# Reading a Binder Interface Through Its Mutations

The target is the polymerase nucleotidyl transferase domain-containing protein from a Syntrophomonadaceae bacterium.

Target sequence: MAIEHVNTLSEKLLHRFDPVMVLLFGSYAKGNNHMDSGVDLCLVVEAETPEIRQQLEYEIEHFLYSEEDILPVDVIVYSKQEWSENIGDPASFATHILKDGVVLYERQ

Starting binder sequence: DLGFEVFDSYEKKGKVFLVLYSEKTSIARVLVNDEKLAEDVKKALEEYKGKELEIFRLNGFYSIDFETKFLDKPEKRFFLKKLFRLVKRIEKKL

Predicted starting complex, target first:
């Protein structure tokens, strides 16, 4: 259930939003999901400004909500610049996601 | 003034709750107008955070505050959204 549905969500996100990277993290990445747990996804996207990244985040959330009424999905969205600025700081949330998460897609 | 801003709010059948955040202090605040809901939210947050929390009264509400460590704007919104959904889920179960 979890990984196959997550792969389907990832494929939909790839086609609709063309992200740089998609990662699964949280309880689903650890195999420790519960009925009340949501799927935690991190997307890295091309966005020139924080305002554009935030607008994309709202669009991604709206898309996921309309597609997955049965399984809760929470998403965090970084721009490519925000991601690279945070990776390498061992205290950042982005580094935590990369360390404990599963990369579902990475643009070459 | 601790600089709390409302992130989101909910009202149904006379029960009201709000989630607030203070950039100045990095404290998240849950305000609820129902004592049972406040106790249930407190227990859930203590279980999740692994530390004891307190309920105090604030202008006719029950308040639960806890510290956060948001490193940038994406984390802030992500965590506040999950907090709001937690409170809403608890409210629905009564």
């Amino acid at each position: 259930m979890a990984i196959e549905h997550v792969n389907t969500l990832s494929e939909k996100l790839l086609h609709r939003f063309d992200p740089v990277m998609v990662l699964l993290f949280g309880s689903y990445a650890k195999g420790n999901n519960h009925m009340d747990s949501g799927v935690d996804l991190c997307l890295v996207v091309e966005a020139e400004t924080p305002e554009i990244r935030q607008q994309l985040e709202y669009e991604i959330e709206h898309f996921l909500y309309s597609e997955e009424d049965i399984l809760p999905v929470d998403v965090i969205v970084y721009s490519k610049q925000e991601w690279s600025e945070n990776i390498g700081d061992p205290a950042s949330f982005a580094t935590h996601i990369l360390k404990d998460g599963v990369v579902l897609y990475e643009r070459q | 003034d601790l600089g709390f801003e409302v992130f989101d709010s909910y009202e149904k059948k006379g029960k009201v709750f709000l989630v607030l955040y203070s950039e100045k202090t990095s404290i998240a605040r849950v305000l609820v107008n129902d004592e049972k809901l406040a106790e249930d939210v407190k227990k859930a947050l203590e279980e999740y955070k692994g530390k004891e929390l307190e309920i105090f009264r604030l202008n006719g509400f029950y308040s639960i505050d806890f510290e956060t460590k948001f490193l940038d704007k994406p984390e802030k919104r992500f965590f506040l959204k999950k907090l709001f959904r937690l409170v809403k889920r608890i409210e629905k179960k009564l």

All structures and outcomes below are computed, not measured, and real binding may differ.

## 1. Trial 1: F78T

The first mutation, F78T, falls in the middle of the binder's helix 2. Against the baseline, which here is the starting design, F78T likely loses on binding. The original Phe78 reaches into a pocket lined by the target's Phe25, Asp40, Asp74, Val75, Ile76 and Phe93. For the threonine variant, the model finds no placement it trusts, so the new contacts cannot be read. A reasonable inference is that threonine, small and without an aromatic ring, fills too little of this largely hydrophobic pocket. The baseline stays as it is.

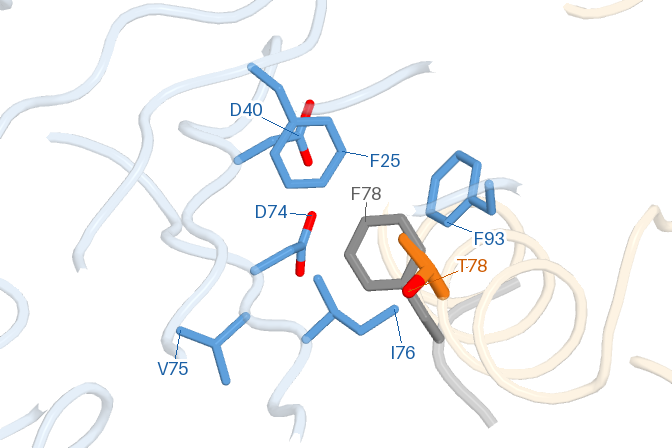
F78T in close-up, with the old side chain in gray, the new one in orange and the target's Phe25, Asp40, Asp74, Val75, Ile76 and Phe93 in blue. These views use one predicted model apiece and draw its polar contacts as dashes; the text goes by what most predictions agree on, which may be fewer bonds.

## 2. Trial 2: D72V + R85H

This trial combines D72V, in the loop before helix 2, with R85H, further along that helix. When D72V + R85H is applied, contact with the target is expected to weaken. In the baseline, the binder's Asp72 makes only slight contact with the target's Tyr78 and Asn86, while Arg85 forms a salt bridge with the target's Asp74. The variant has no reliably predicted pose, so what replaces these contacts is unknown. Losing arginine's firm positive charge opposite an aspartate may contribute, but the two mutations arrive together and neither can be blamed alone. The baseline is kept.

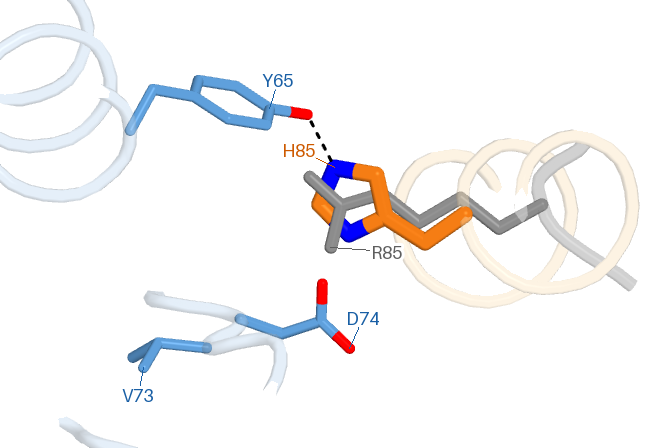
R85H in close-up, with the target's Tyr65, Val73 and Asp74.

## 3. Trial 3: D72V

Here D72V is made by itself. Swapping in D72V is predicted to leave the binder a weaker binder of the target. Valine alone is therefore enough to cost predicted affinity, although the share of R85H in the previous trial remains open. The old Asp72 only grazes the target's Tyr78 and Asn86, and the model again offers no dependable pose for the variant. The contacts do not explain the loss; one possibility is that valine gives up a charge and polarity that are useful in this loop. The starting design remains the baseline.

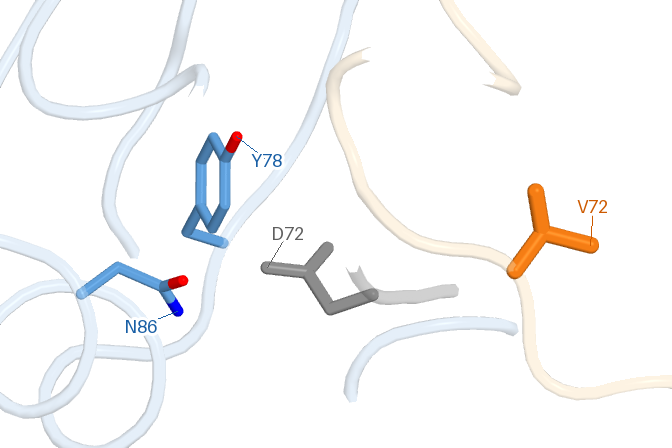
D72V laid onto the earlier design's pose, with the target's Tyr78 and Asn86.

## 4. Trial 4: D72W

The same loop position now receives a large aromatic residue. D72W seems to diminish affinity, according to the prediction. As before, the aspartate being replaced has only light contact with the target's Tyr78 and Asn86, and the position of the new side chain cannot be trusted. Valine is small and tryptophan is large, yet both are predicted to do worse than aspartate. What they share is the loss of a negative charge, so polarity may matter more here than size. That remains an inference, since no reliable new contacts are available to test it. The baseline does not change.

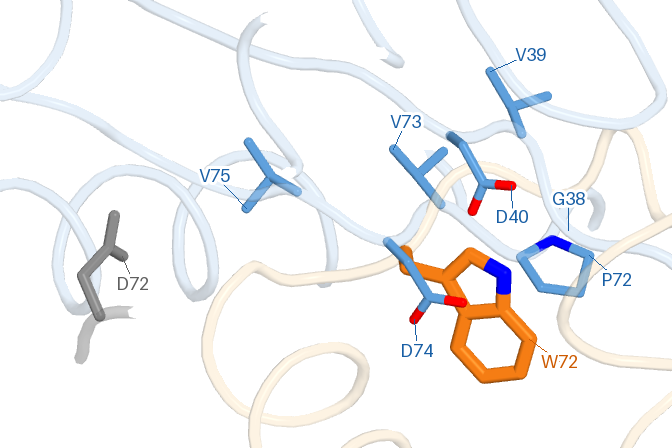
D72W laid onto the earlier design's pose, with the target's Gly38, Val39, Asp40, Pro72, Val73, Asp74 and Val75.

## 5. Trial 5: L18K

L18K lies in the binder's strand 2, away from the target. Binding-wise, the L18K variant is predicted to be greatly improved. Neither the leucine nor the lysine holds a steady contact with the target, but the predicted pose shifts. Binder Asp72 now hydrogen-bonds to the backbone of the target's Phe93, and binder Arg77 does the same with the backbone of the target's Val77. There are costs: Arg77 gives up its salt bridge with the target's Glu61 and its contact with Tyr58, and sits near the like-charged Arg53, while Pro74 leaves Ile76. The contacts show what accompanies the gain, but not how a lysine at this distance brings it about. L18K is carried forward and becomes the new baseline.

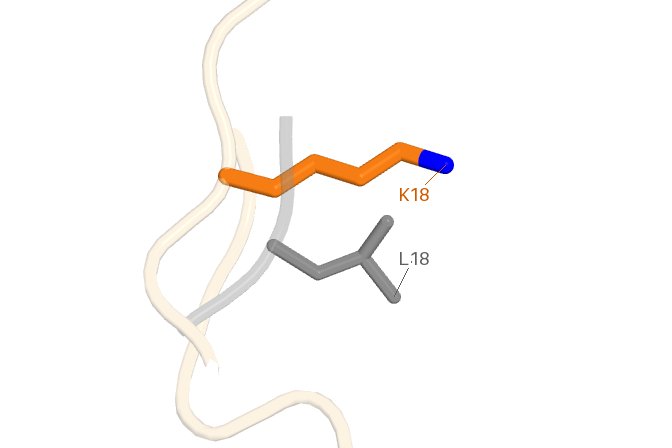
L18K in close-up, with no target residue near enough to be drawn.

## 6. Trial 6: D72V

D72V returns, this time on the L18K background. Versus the baseline, the D72V variant is probably a far weaker binder. Asp72 now has more to lose: it hydrogen-bonds to the backbone of the target's Phe93 and rests against that residue. Valine keeps only a faint touch on the target's Asn86. The pose shifts as well, and binder Arg77 loses its hydrogen bond to the backbone of Val77, while Lys81 loses its salt bridge with Glu57. New contacts from binder Tyr48, Pro74 and Glu75 do not make up for this in the prediction. Valine's side chain cannot form a hydrogen bond, which plausibly accounts for part of the loss. The L18K design stays the baseline.

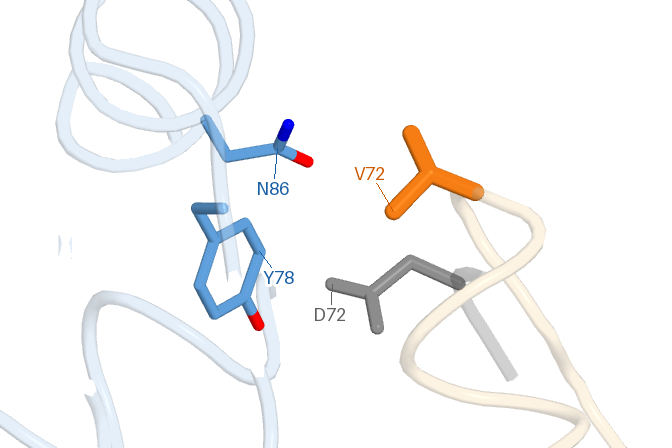
D72V with the old binder laid onto the new pose, and the target's Tyr78 and Asn86.

## 7. Trial 7: P74D + L94Q

P74D sits near the start of helix 2, and L94Q is at the binder's last residue. Against the baseline, P74D + L94Q likely wins on binding. Pro74 lies against the target's Tyr78. Asp74 keeps that contact, adds a hydrogen bond to Tyr78 and also reaches the target's Phe93. Nearby, binder Arg77 gains contact with the target's Ile76. Position 94 has no steady target contact before or after. The new hydrogen bond, which proline's side chain cannot make, is a plausible source of the gain, but the mutations are not tested separately and the credit stays shared. Both are carried into the new baseline.

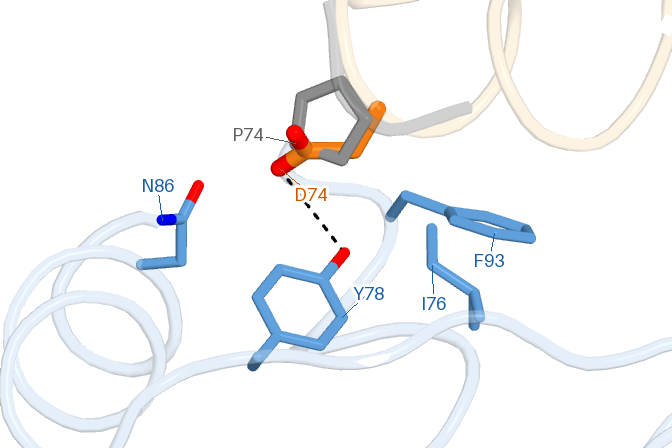
P74D in close-up, with the target's Ile76, Tyr78, Asn86 and Phe93.

## 8. Trial 8: K92I

K92I is near the far end of helix 2. When K92I is applied, contact with the target is expected to persist, with predicted binding about the same. Lys92 makes only a marginal contact with the target's Asp69, and isoleucine makes no steady contact at all. Lysine and aspartate carry opposite charges, but an interaction this slight probably contributes little. The baseline stands.

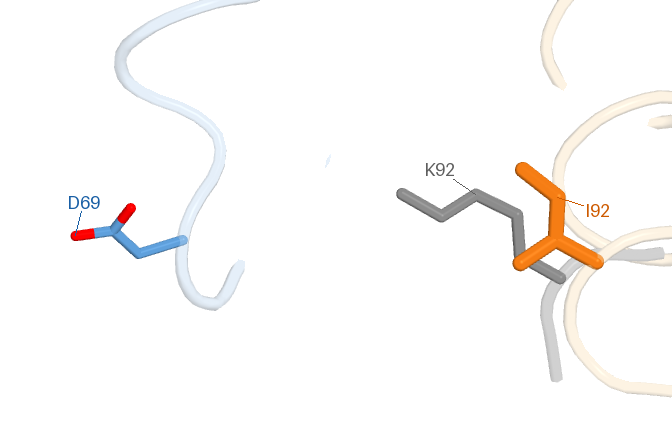
K92I in close-up, with the target's Asp69.

## 9. Trial 9: K82Q + I90V

Both mutations lie in helix 2: K82Q at the interface, and I90V at a position without steady target contact. Swapping in K82Q + I90V is predicted to leave the binder about as good a binder of the target. Lys82 forms salt bridges with the target's Asp40 and Asp74 and a hydrogen bond to the backbone of Ser37. Gln82 gives up the charge and the Ser37 bond, yet hydrogen-bonds to both aspartates and still rests on Asp74. Binder Arg89 also loses a salt bridge with the target's Asp74. Glutamine's polar side chain may offset much of what the lysine provided. With no predicted gain, the baseline is retained.

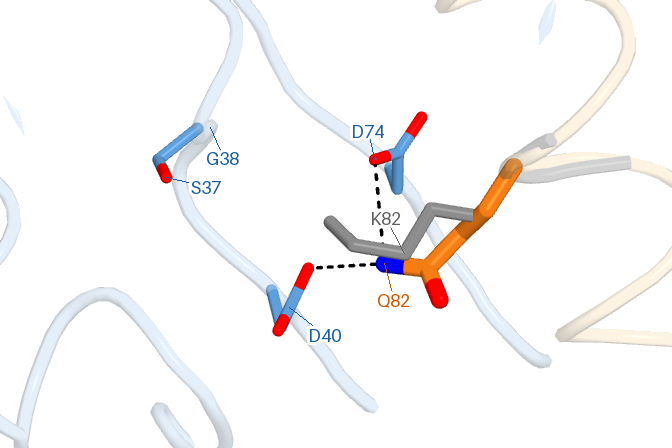
K82Q in close-up, with the target's Ser37, Gly38, Asp40 and Asp74.

## 10. Trial 10: K92Y

Position 92 is tried again, now with an aromatic residue. K92Y seems to leave affinity intact, as far as the prediction can tell. The lysine's faint contact with the target's Asp69 disappears, and tyrosine finds no steady contact in its place. Isoleucine and tyrosine differ in size and polarity but give much the same result, which suggests that this position lies at the margin of the interface. The baseline is unchanged.

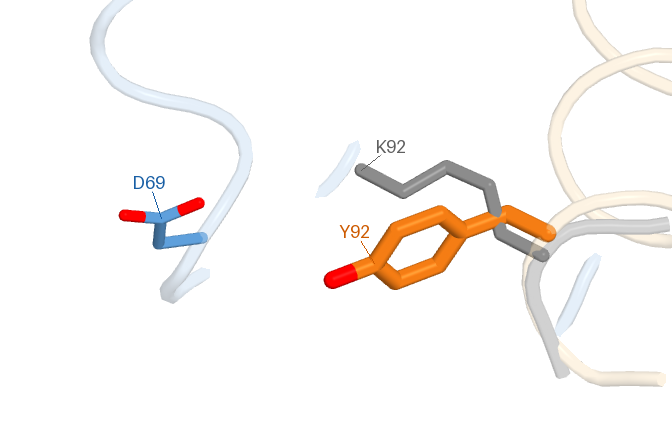
K92Y in close-up, with the target's Asp69.

## 11. Trial 11: E75P

E75P falls in the early part of helix 2. Binding-wise, the E75P variant is predicted to be badly impaired. The mutated residue itself does not show why, since both glutamate and proline rest against the target's Phe93. The losses are in its neighbours: binder Asp72 gives up both its hydrogen bond to the Phe93 backbone and its contact with that residue, and Arg77 leaves the target's Ile76. Proline has an unusually rigid backbone, which may disturb how this segment presents the residues around it. The baseline holds.

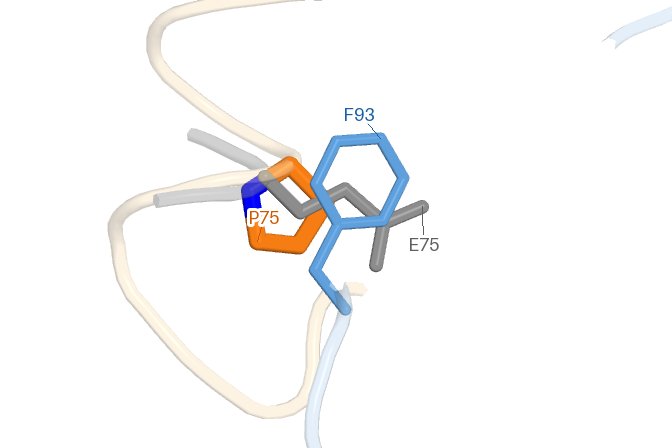
E75P in close-up, with the target's Phe93.

## 12. Trial 12: D72E + R85E

This trial pairs D72E in the loop with R85E in helix 2. Versus the baseline, the D72E + R85E variant is probably a far weaker binder. Glu72 touches the target's Ala91, Ser92 and Phe93 but lacks the hydrogen bond that Asp72 makes to the Phe93 backbone. Arg85 loses more: salt bridges with the target's Glu68 and Asp74, contact with Tyr65, and a hydrogen bond to the Val73 backbone. Glu85 only brushes the target's Asp74. Binder Arg89 loses salt bridges to the same two acidic residues, while binder Asp74 gains contacts near Phe93. Placing a negative charge opposite acidic residues is a likely problem, though the pair cannot be separated. The baseline remains.

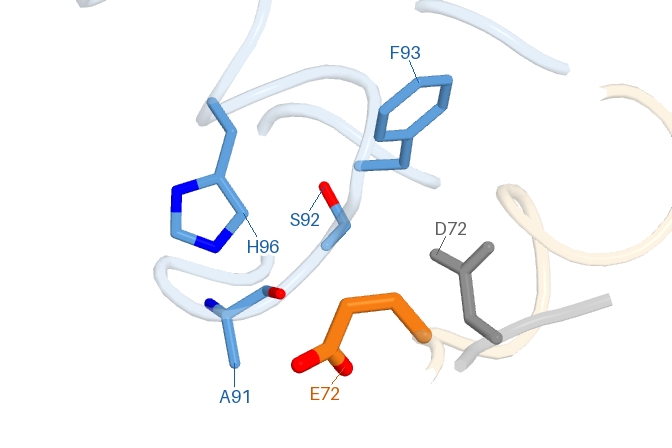
D72E in close-up, with the target's Ala91, Ser92, Phe93 and His96.

## 13. Trial 13: T68I

T68I lies in the loop leading to helix 2. Against the baseline, T68I likely wins on binding. Neither threonine nor isoleucine has a steady contact with the target. Close by, however, binder Leu71 gains contact with the target's Phe93 and His96. In exchange, Lys82 loses its hydrogen bond to the Ser37 backbone, and Arg89 loses its salt bridge with the target's Asp74. The added hydrophobic contact at Leu71 may help, but the contacts do not show how residue 68 produces it. T68I joins the baseline.

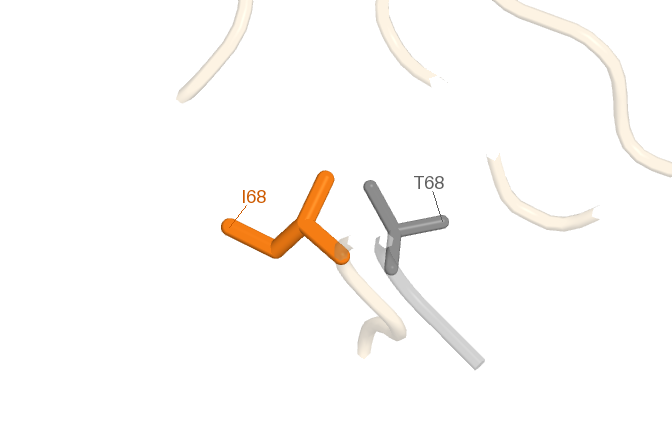
T68I with the old binder laid onto the new pose, and no target residue near enough to be drawn.

## 14. Trial 14: L45V + F79V

L45V is in helix 1 and F79V in helix 2. When L45V + F79V is applied, contact with the target is expected to hold, with predicted binding about the same. Position 45 has no steady target contact with either residue. Phe79 only skims the target's Met35, and the smaller valine does not reach it. So little contact is at stake that the flat result is unsurprising. The baseline carries on without these mutations.

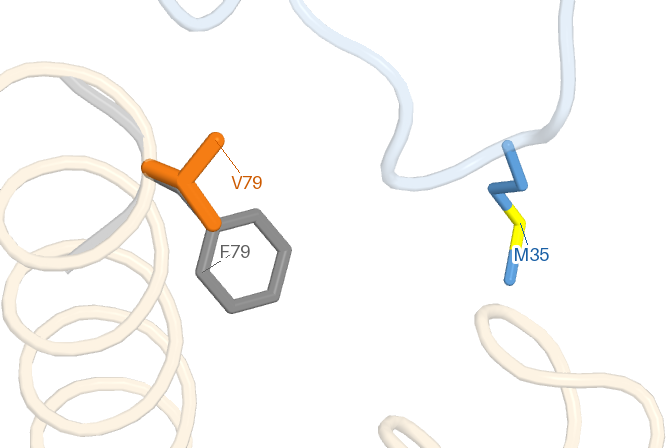
F79V in close-up, with the target's Met35.

## 15. Trial 15: F78D

F78D returns to the pocket position of helix 2. Swapping in F78D is predicted to leave the binder a far weaker binder of the target. Phe78 still touches the target's Phe25, Asp40, Asp74, Val75, Ile76 and Phe93, whereas Asp78 keeps only a trace of contact with Phe93. The pose shifts, binder Lys82 loses its salt bridge with the target's Asp74, and Arg89 leaves Pro72. Aspartate is small and charged, a poor replacement for an aromatic ring among hydrophobic residues. Threonine's earlier predicted loss fits the same reading. The baseline is kept.

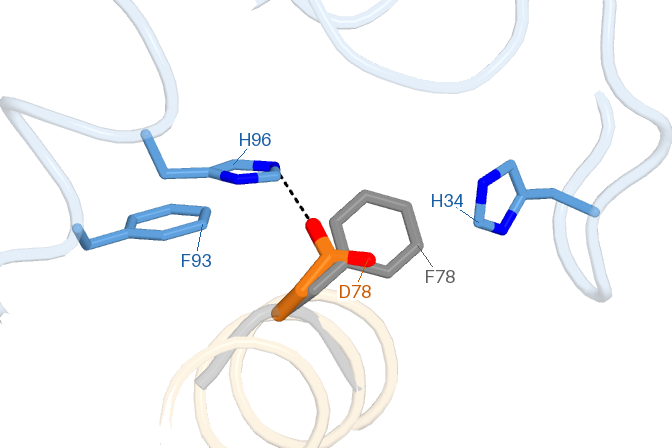
F78D with the old binder laid onto the new pose, and the target's His34, Phe93 and His96.

## 16. Trial 16: D74L + F79V

This trial joins D74L with F79V, both in helix 2. D74L + F79V seems to diminish affinity in the prediction. Asp74 hydrogen-bonds to the target's Tyr78 and touches Tyr78 and Phe93; Leu74 keeps only the contact with Tyr78. Binder Arg77 also loses its contact with Ile76 and its hydrogen bond to the Val77 backbone. Leucine's side chain cannot hydrogen-bond, a likely part of the cost. F79V is also present in the roughly neutral L45V pair, which points towards D74L without isolating it. The baseline stays in place.

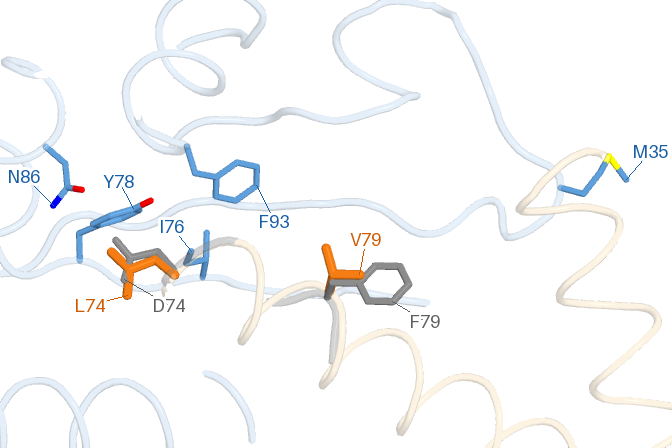
D74L and F79V in close-up, with the target's Met35, Ile76, Tyr78, Asn86 and Phe93.

## 17. Trial 17: L86H

L86H sits in the later half of helix 2. Binding-wise, the L86H variant is predicted to be about unchanged. Leu86 rests against the target's Met35, a contact that histidine does not keep. Meanwhile, binder Arg89 gains a salt bridge with the target's Asp74. This may offset the lost hydrophobic contact, though the contacts alone cannot settle the balance. The baseline is not replaced.

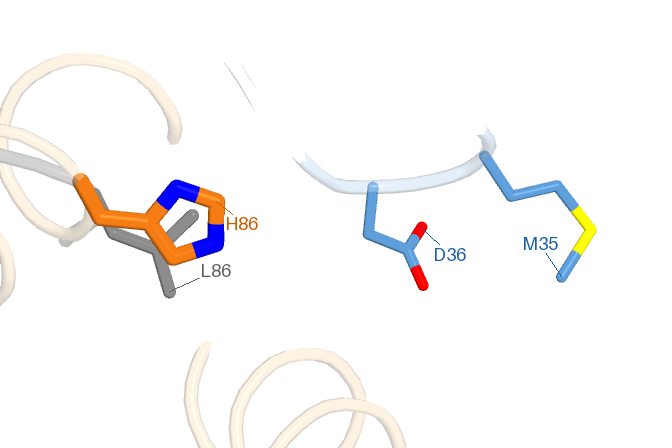
L86H in close-up, with the target's Met35 and Asp36.

## The Final Design

The overall best is the design from Trial 13, which carries L18K, P74D, L94Q and T68I. It is predicted to bind far more strongly than the starting design, and its modelled interface is confident.

Final binder sequence: DLGFEVFDSYEKKGKVFKVLYSEKTSIARVLVNDEKLAEDVKKALEEYKGKELEIFRLNGFYSIDFEIKFLDKDEKRFFLKKLFRLVKRIEKKQ

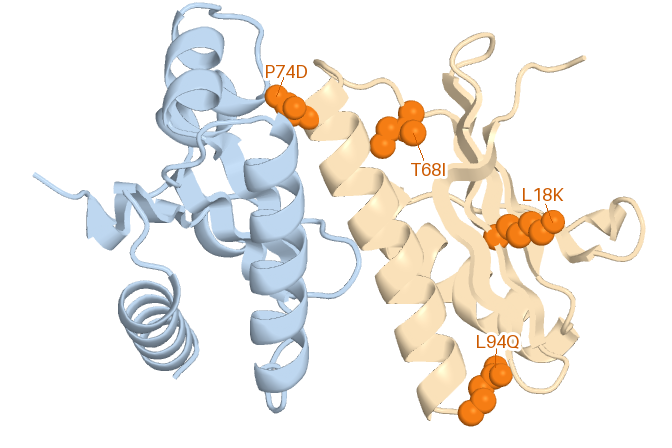
The whole final complex, with the target in pale blue, the binder in pale orange and the side chains that differ from the start as orange spheres.

## What This Target Wants from a Binder

The predictions favor a binder that presents helix 2 and the loop before it. At the centre, position 78 calls for a large aromatic side chain: phenylalanine fills the pocket between the target's Phe25, Ile76 and Phe93, and both threonine and aspartate are predicted to do worse.

Position 72 favors aspartate, which hydrogen-bonds to the Phe93 backbone in the final design. Valine and tryptophan each lose when tried alone, while glutamate is tested only alongside R85E. Aspartate at 74 looks useful for its bond to Tyr78, but its gain comes with L94Q and leucine's loss comes with F79V, so some doubt remains. Proline at 75 is best avoided.

Further along the helix, the target is rich in acidic residues, and the final design meets them with Arg77, Lys81, Lys82, Arg85 and Arg89. Positive side chains suit this stretch, but not every charge is indispensable: glutamine at 82, paired with I90V, costs little. Arginine at 85 makes many contacts, though both of its replacements are tested only together with changes at 72.

Positions 86 and 92 tolerate the substitutions tried, as does 79 when paired with L45V. Finally, L18K and T68I are each predicted to help without touching the target, so residues outside the interface also deserve attention, even when the contacts cannot say why.